Student: The target is a bacterial DUF7689 domain-containing protein, possibly just one domain of it: MESLVEVFGGLDYEPCGNNGLESGFEKIALYERDGRFEHAALQTSTGRWRSKMGEGPVIEHPSPESLADGMYGNPTILMRRRRG

The starting antibody Fv is: VH: DVQLQESGPSLVKPSQTLSLTCSVTGDSKNSIFWSWIRKFPGNRLEYMGYVMFNGSAFYNPSLKSRISITRDTSKNQYYLDLNSVTTEDTATYYCANGDLDYWGQGTLVTVSA VL: DIVLTQSPATLSVTPGNSVSLSCRASQSIRDSLHWYQQKSHESPRLLIKYASELESGIPSRFRGRGRGTRFRLSINSVETEDFGMYFCQQSRSRLLTFGGGTKLEIK

Backbone model:
């Protein structure tokens, strides 16, 4: 997970401490299981989140926590960057 | 809005474990991790680490062998344990949310024989 | 570790005058620099996040600027309630670090 923070840092993401919608920013939540990266959820313009369930459909969910302890493990890192 | 309050002993003897509790009340729906910070005499601030809602934690490497940050989600409480303290651990201890925009009042812990 | 160096250590000012406080990072932290005020016997209070974003409820006389390694906090027309300690803090890495502080005091 630590090296993944550096990778997204190279894409202008910075760690943040809340999952709320912030004007002019886009956010991701990084999921891990057993210390390994499993999934990234994307924040939508309404403040809800989108995840693709493997080969299944894209789902929209209210928070990164709402998919916790599921097939993707747990959301342990939030990051944001400026749009455009 | 979120309110945080630290509690625990104000005096701890050297070599013992310092244990503090952060109690969180109010609306915390956007916060997924909680931090501990301490302020030494002389106004130096040190970030100690955080714990996530799921129990995952990050620790300042300088404290890694001595620190544990845990939580009880049913009580909305977050705990700091610092082992093998010395007088150099004398500080005001704060808990805070993930963005450090909400802080507790702070609690002074003195380590003295 | 990302080291933040604040200067000056102490800044004496007459109310009504303007001041500028400096924070320098040991490596680029982009916009991930935040400013706090701490008065005696109080907890730190967030003033500015991400270099220039004024926190809700903070007077507009506070202004932050900077990017990369050099950051400044300006206070236009200092008021008596502004005296106290000011700290910068970076969030570029998970190991958050703070500057050593600037004491703003009455001249």

Where do they meet?

Tutor: Structures and outcomes here are all computed, and none is confirmed by experiment. The heavy chain (HC) covers the target's G17–G20 loop and a patch around E65 and N74–L78. The light chain (LC) faces acidic E2, D12, E14 and E22, plus R80 and R82. Numbering is sequential along each chain, and chain labels mark antibody residues. Each step is compared with the template, the best design so far.

Student: What does HC N30D/D99Q with LC R94K do?

Tutor: It brings a large predicted loss. In the template, HC N30 hydrogen-bonds to target N19 through the backbone, HC D99 bonds to G17 and N18, and LC R94 pairs with E2. The variant has no reliable placement, so no single edit can be blamed.

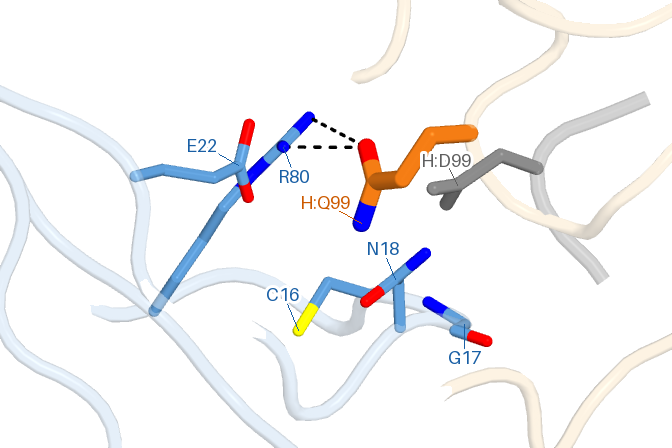
HC D99Q near target G17, N18 and R80, with the old side chain gray, the new orange and the target blue. Dashes in these pictures mark polar contacts in a single prediction; the text goes by what most predictions agree on, which may be fewer bonds.

Student: And HC N54S with LC S91E?

Tutor: Predicted binding is much weaker, and the pose is uncertain. HC N54 rests against target N74, while LC S91 grazes P15. Shortening one may cost packing, and making the other acidic may repel E14.

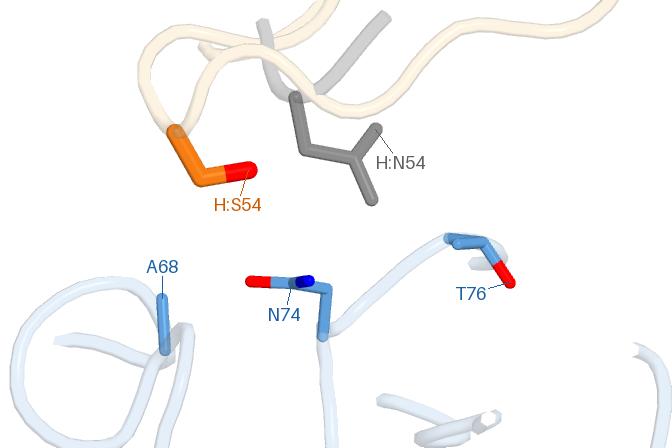
HC N54S near target A68, N74 and T76.

Student: What about LC R30N?

Tutor: The calculation disfavors it. This CDR-L1 arginine forms a salt bridge with target D12 and bonds to the G9 backbone. Asparagine lacks its charge and reach, which may be why no dependable pose emerges.

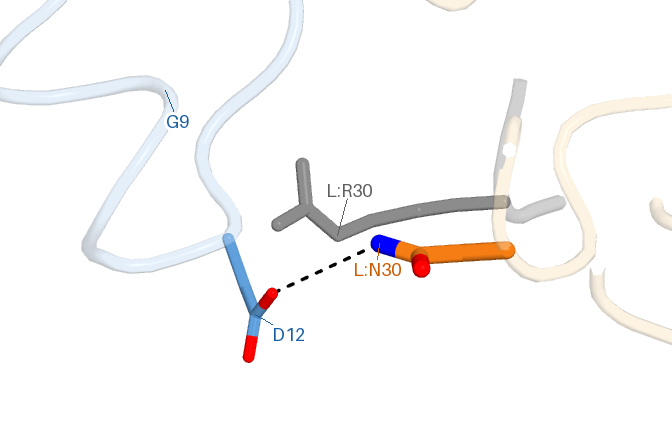
LC R30N near target G9 and D12.

Student: How does HC Y50F fare?

Tutor: It gives a predicted gain and enters the template. Either ring only brushes target T76 from CDR-H2, so local contacts don't explain it. Elsewhere, HC F33 gains packing on T76, LC R92 meets E6 and LC R94 pairs with E32, while contacts from HC F53 to P75 and LC E53 to R82 disappear.

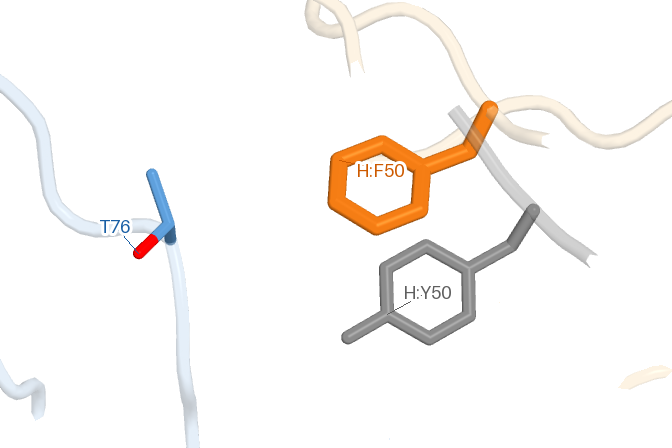
HC Y50F beside target T76.

Student: What happens with LC E53F/S91G/R94Y?

Tutor: There is a large predicted loss, with no trustworthy pose. The edits remove the salt bridges from LC E53 to target R80 and LC R94 to E32, along with the serine skimming P15. Lost charge pairing is a plausible cause.

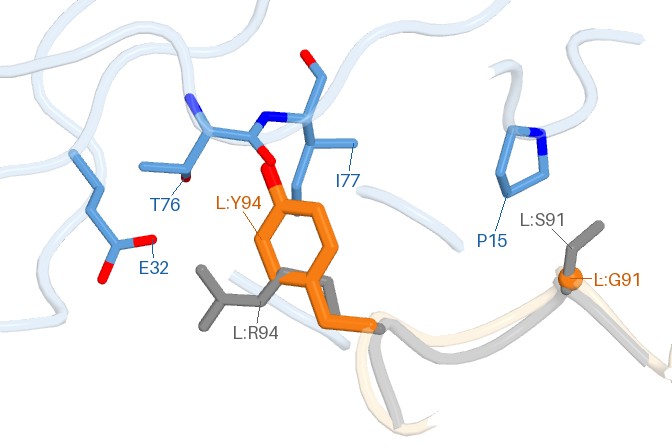
LC R94Y/S91G overlaid on the template pose, near target P15, E32, T76 and I77.

Student: And HC I32T?

Tutor: Predicted binding is weaker. This CDR-H1 isoleucine lies against target E65 and L78. The variant's placement is unclear, but smaller, more polar threonine probably covers the leucine less well.

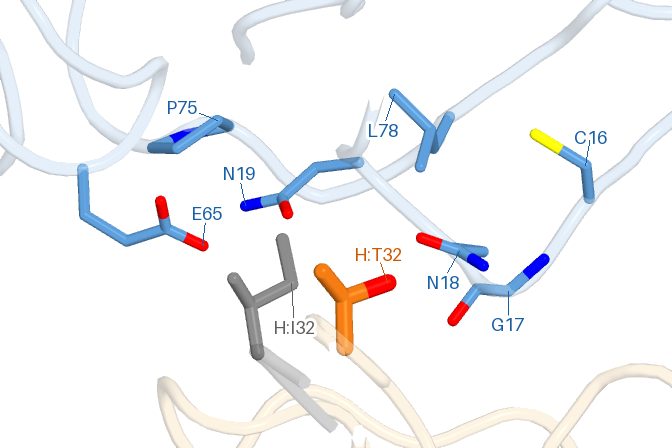
HC I32T near target N19, E65 and L78.

Student: What about HC I32D?

Tutor: It is strongly disfavored by the calculation, again without a settled pose. Aspartate would put a negative charge against greasy target L78 and acidic E65, probably suiting neither.

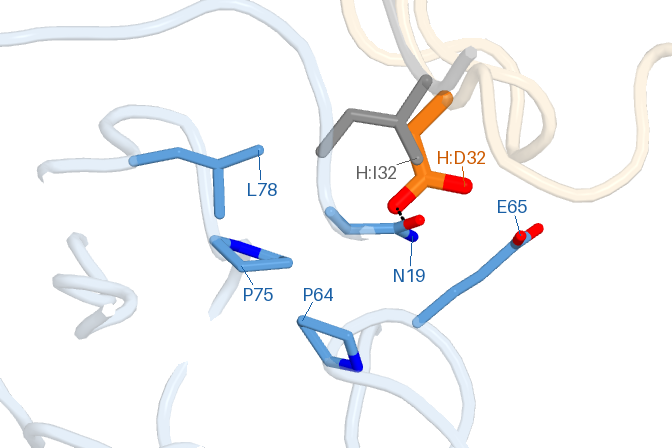
HC I32D near target E65, P75 and L78.

Student: How about HC F53V/D99R?

Tutor: The predicted loss is large. HC F53 packs against target E65 and A68, and HC D99, in CDR-H3, bonds to G17 and N18. Valine offers less surface, and arginine reverses the charge while adding bulk. Either could account for the unresolved pose.

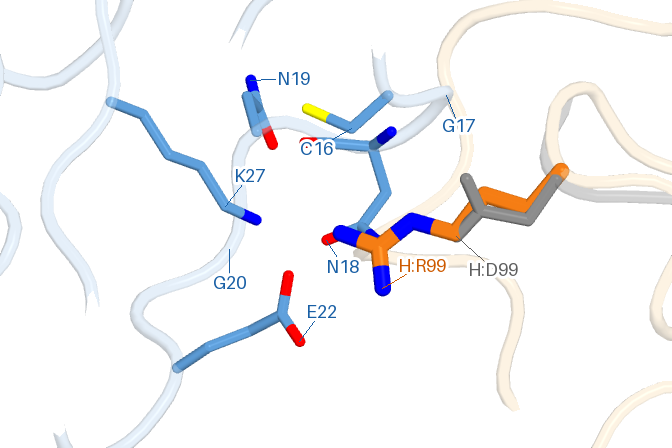
HC D99R overlaid on the template pose, near target G17, N18 and E22.

Student: What does HC S31D do?

Tutor: Predicted binding is stronger, so the template takes it. Serine has no lasting target contact, whereas aspartate hydrogen-bonds to N18, whose amide suits a carboxylate. HC D99 loses its own N18 bond, and HC M52 and N54 each shed a contact. Meanwhile HC F53 regains P75, and salt bridges link LC E53 to R82 and LC R67 to D12, so the benefit may be distributed.

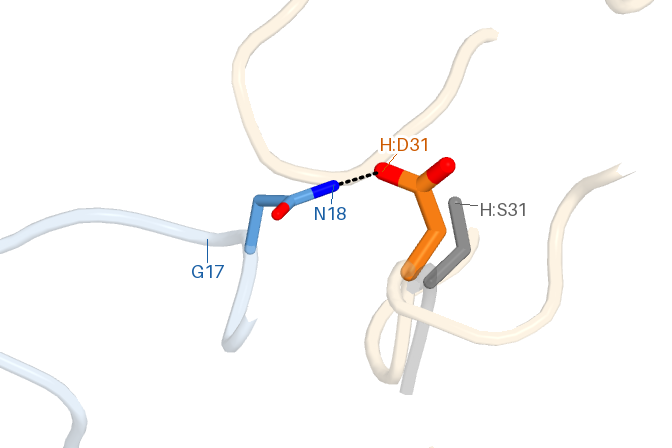
HC S31D near target G17 and N18.

Student: And HC N30H?

Tutor: Predicted binding is essentially unchanged, and the template keeps asparagine. Histidine preserves the backbone bond to target N19 and the packing on N19 and G20. It adds another hydrogen bond to N19, without evident benefit.

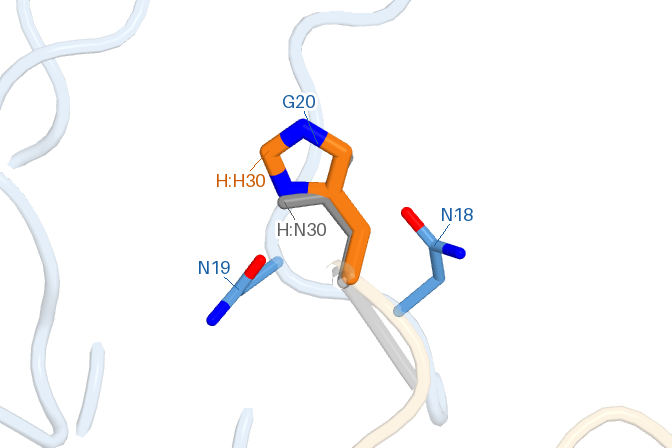
HC N30H near target N18, N19 and G20.

Student: What about HC I32P?

Tutor: The calculation strongly disfavors it and finds no convincing pose. Proline likely cannot reproduce isoleucine's packing on target E65 and L78, and its ring may also distort CDR-H1.

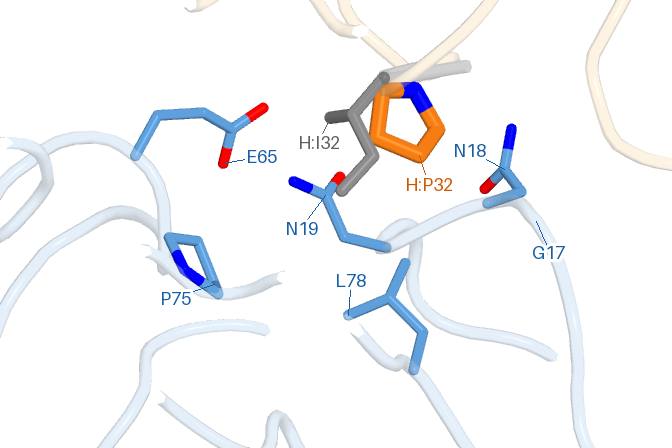
HC I32P overlaid on the template pose, near target G17, E65 and L78.

Student: How does LC R92Q fare?

Tutor: Predicted binding is far weaker. This CDR-L3 arginine now pairs with E6 on a target helix. Neutral glutamine cannot form that salt bridge, which may be why its placement becomes doubtful.

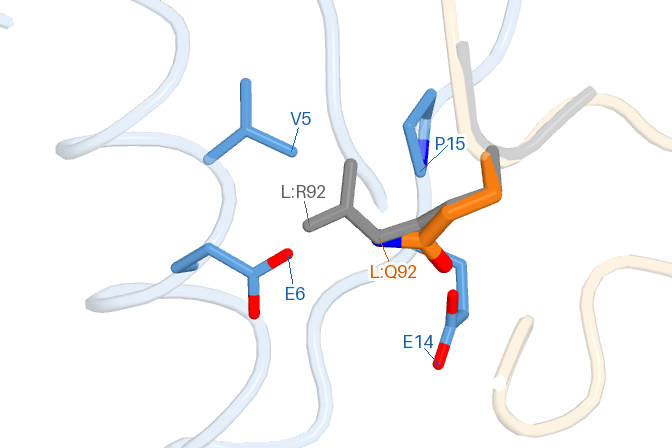
LC R92Q overlaid on the template pose, near target V5 and E6.

Student: What about HC N30D alone?

Tutor: It produces a large predicted loss. Aspartate keeps the target N19 backbone bond and G20 packing, loses packing on N19, and adds a backbone bond to N18. Those shifts hardly explain the drop. Since neutral histidine is tolerated, the negative charge may be responsible.

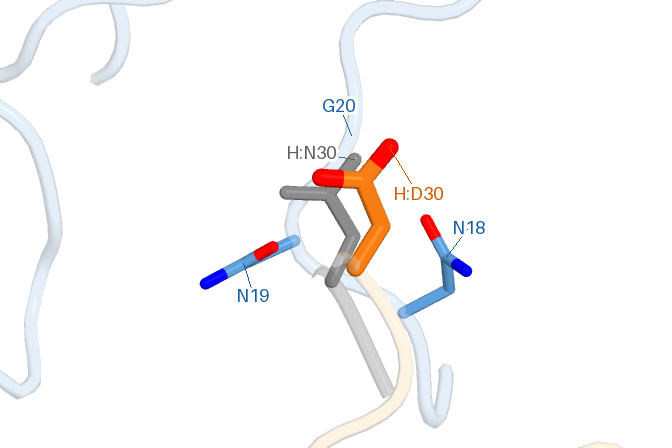
HC N30D near target N18, N19 and G20.

Student: And LC S32K?

Tutor: It is favored by the calculation and joins the template. Serine hydrogen-bonds to target E14. Lysine instead lies along D12 and E14, bonding to the D12 backbone and pairing with its carboxylate. A long, positive side chain appears to suit this acidic loop. HC I32 also gains a G17 backbone bond and N19 packing, and HC M52 regains P75, though HC N30, N54 and D99 each lose a contact.

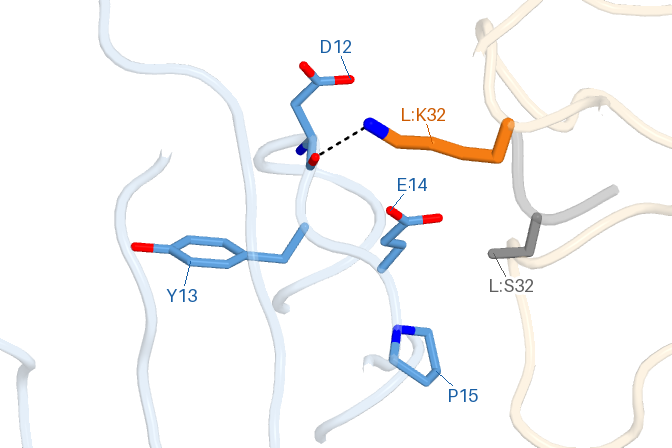
LC S32K near target D12, Y13 and E14.

Student: What does HC F53L/G98E do?

Tutor: Predicted binding falls sharply, and the pose is undetermined. HC F53 now only grazes target E65, and HC G98 grazes G17. Glutamate may crowd the loop where glycine leaves room, but its effect isn't isolated.

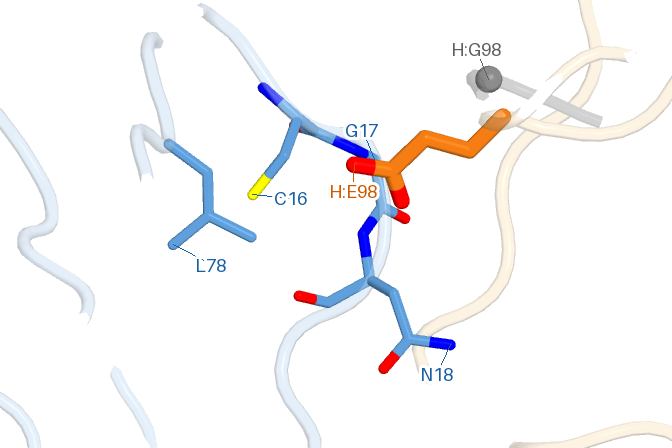
HC G98E overlaid on the template pose, near target C16, G17 and N18.

Student: How about LC S93D?

Tutor: That is a predicted loss. Serine lightly touches target P15, while aspartate sits close to E6, suggesting repulsion. HC F33 also loses packing on L78, and HC N54 its bond to the P75 backbone.

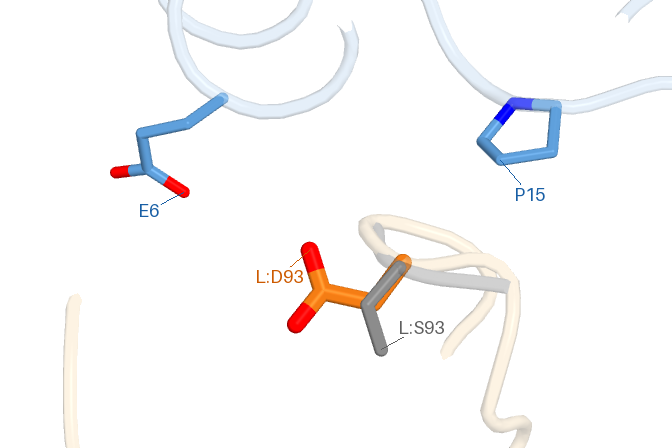
LC S93D near target E6 and P15.

Student: And HC F50Y with LC Y50H?

Tutor: The pair gives a predicted gain and is carried forward. The restored HC tyrosine brushes target T76, where phenylalanine now has no stable contact. In CDR-L2, histidine keeps tyrosine's E14 bond and packing on E14 and F25, but loses the R80 bond. Elsewhere, HC S56 meets T76 and LC D31 pairs with R82. Those shifts may help, but neither edit can be credited alone.

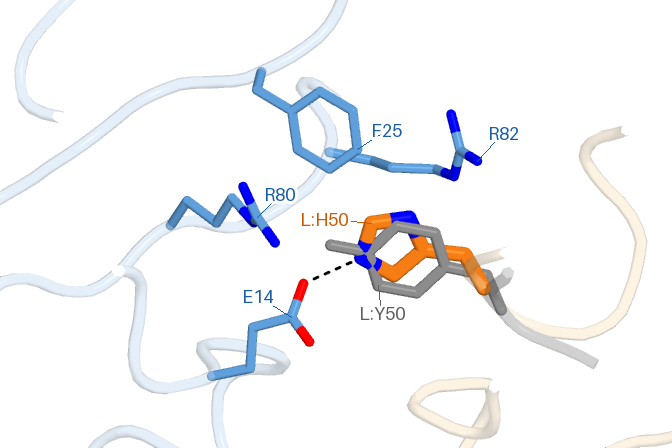
LC Y50H near target E14, F25 and R80.

Student: What about HC N30H/F53I/N54L?

Tutor: Predicted binding is stronger, and this becomes the template. HC H30 keeps the hydrogen bonds to target N19 and packing on G20, but no longer packs on N19. HC I53 rests on E65, where phenylalanine has no persistent contact. HC L54 trades a bond to the P75 backbone for packing on E65 and P75, and packing on T76 passes from HC M52 to F33. Histidine alone makes little difference in an earlier template, so nonpolar packing in CDR-H2 may be the main contributor.

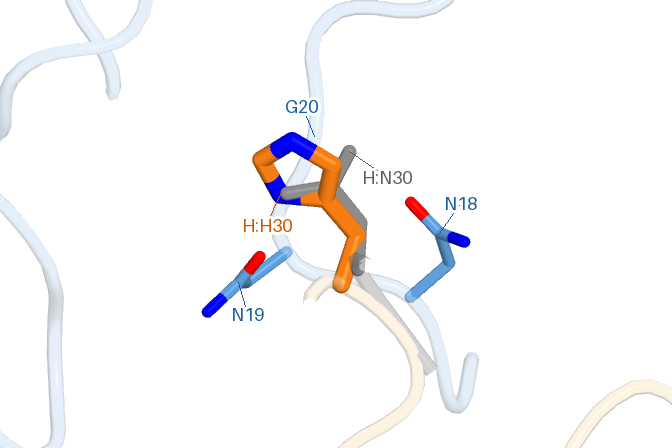
HC N30H near target N18, N19 and G20.

Student: Which design is best overall?

Tutor: This one, carrying HC N30H/S31D/F53I/N54L and LC S32K/Y50H, with HC Y50 restored. Its modelled interface is confident, and predicted binding is far stronger than at the start: VH: DVQLQESGPSLVKPSQTLSLTCSVTGDSKHDIFWSWIRKFPGNRLEYMGYVMILGSAFYNPSLKSRISITRDTSKNQYYLDLNSVTTEDTATYYCANGDLDYWGQGTLVTVSA VL: DIVLTQSPATLSVTPGNSVSLSCRASQSIRDKLHWYQQKSHESPRLLIKHASELESGIPSRFRGRGRGTRFRLSINSVETEDFGMYFCQQSRSRLLTFGGGTKLEIK

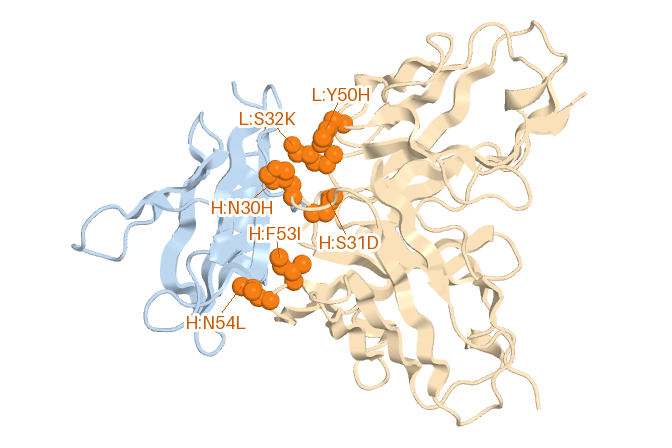
The final complex, with the target pale blue, the binder pale orange and changed side chains as orange spheres.

Student: So what does this target want from a binder?

Tutor: The predictions favor long, positive side chains toward its acidic face: LC R30 and K32 at D12, LC R92 at E6 and, less certainly, LC R94 at E2. LC H50 supplies a ring that packs on F25 and bonds to E14, while acidic LC D31 and HC D99 pair with R82 and R80.

Along the target's G17–G20 loop, they favor hydrogen bonding, with neutral asparagine or histidine at HC 30 and aspartate at HC 31. Over E65 and P75–L78, they favor nonpolar packing from HC I32, F33, M52, I53 and L54.

They disfavor neutralizing LC R30 or R92, placing aspartate at HC 30 or LC 93, and replacing HC I32 with threonine, aspartate or proline. Replacing HC G98 or D99 also looks risky, though that evidence comes only from combined edits.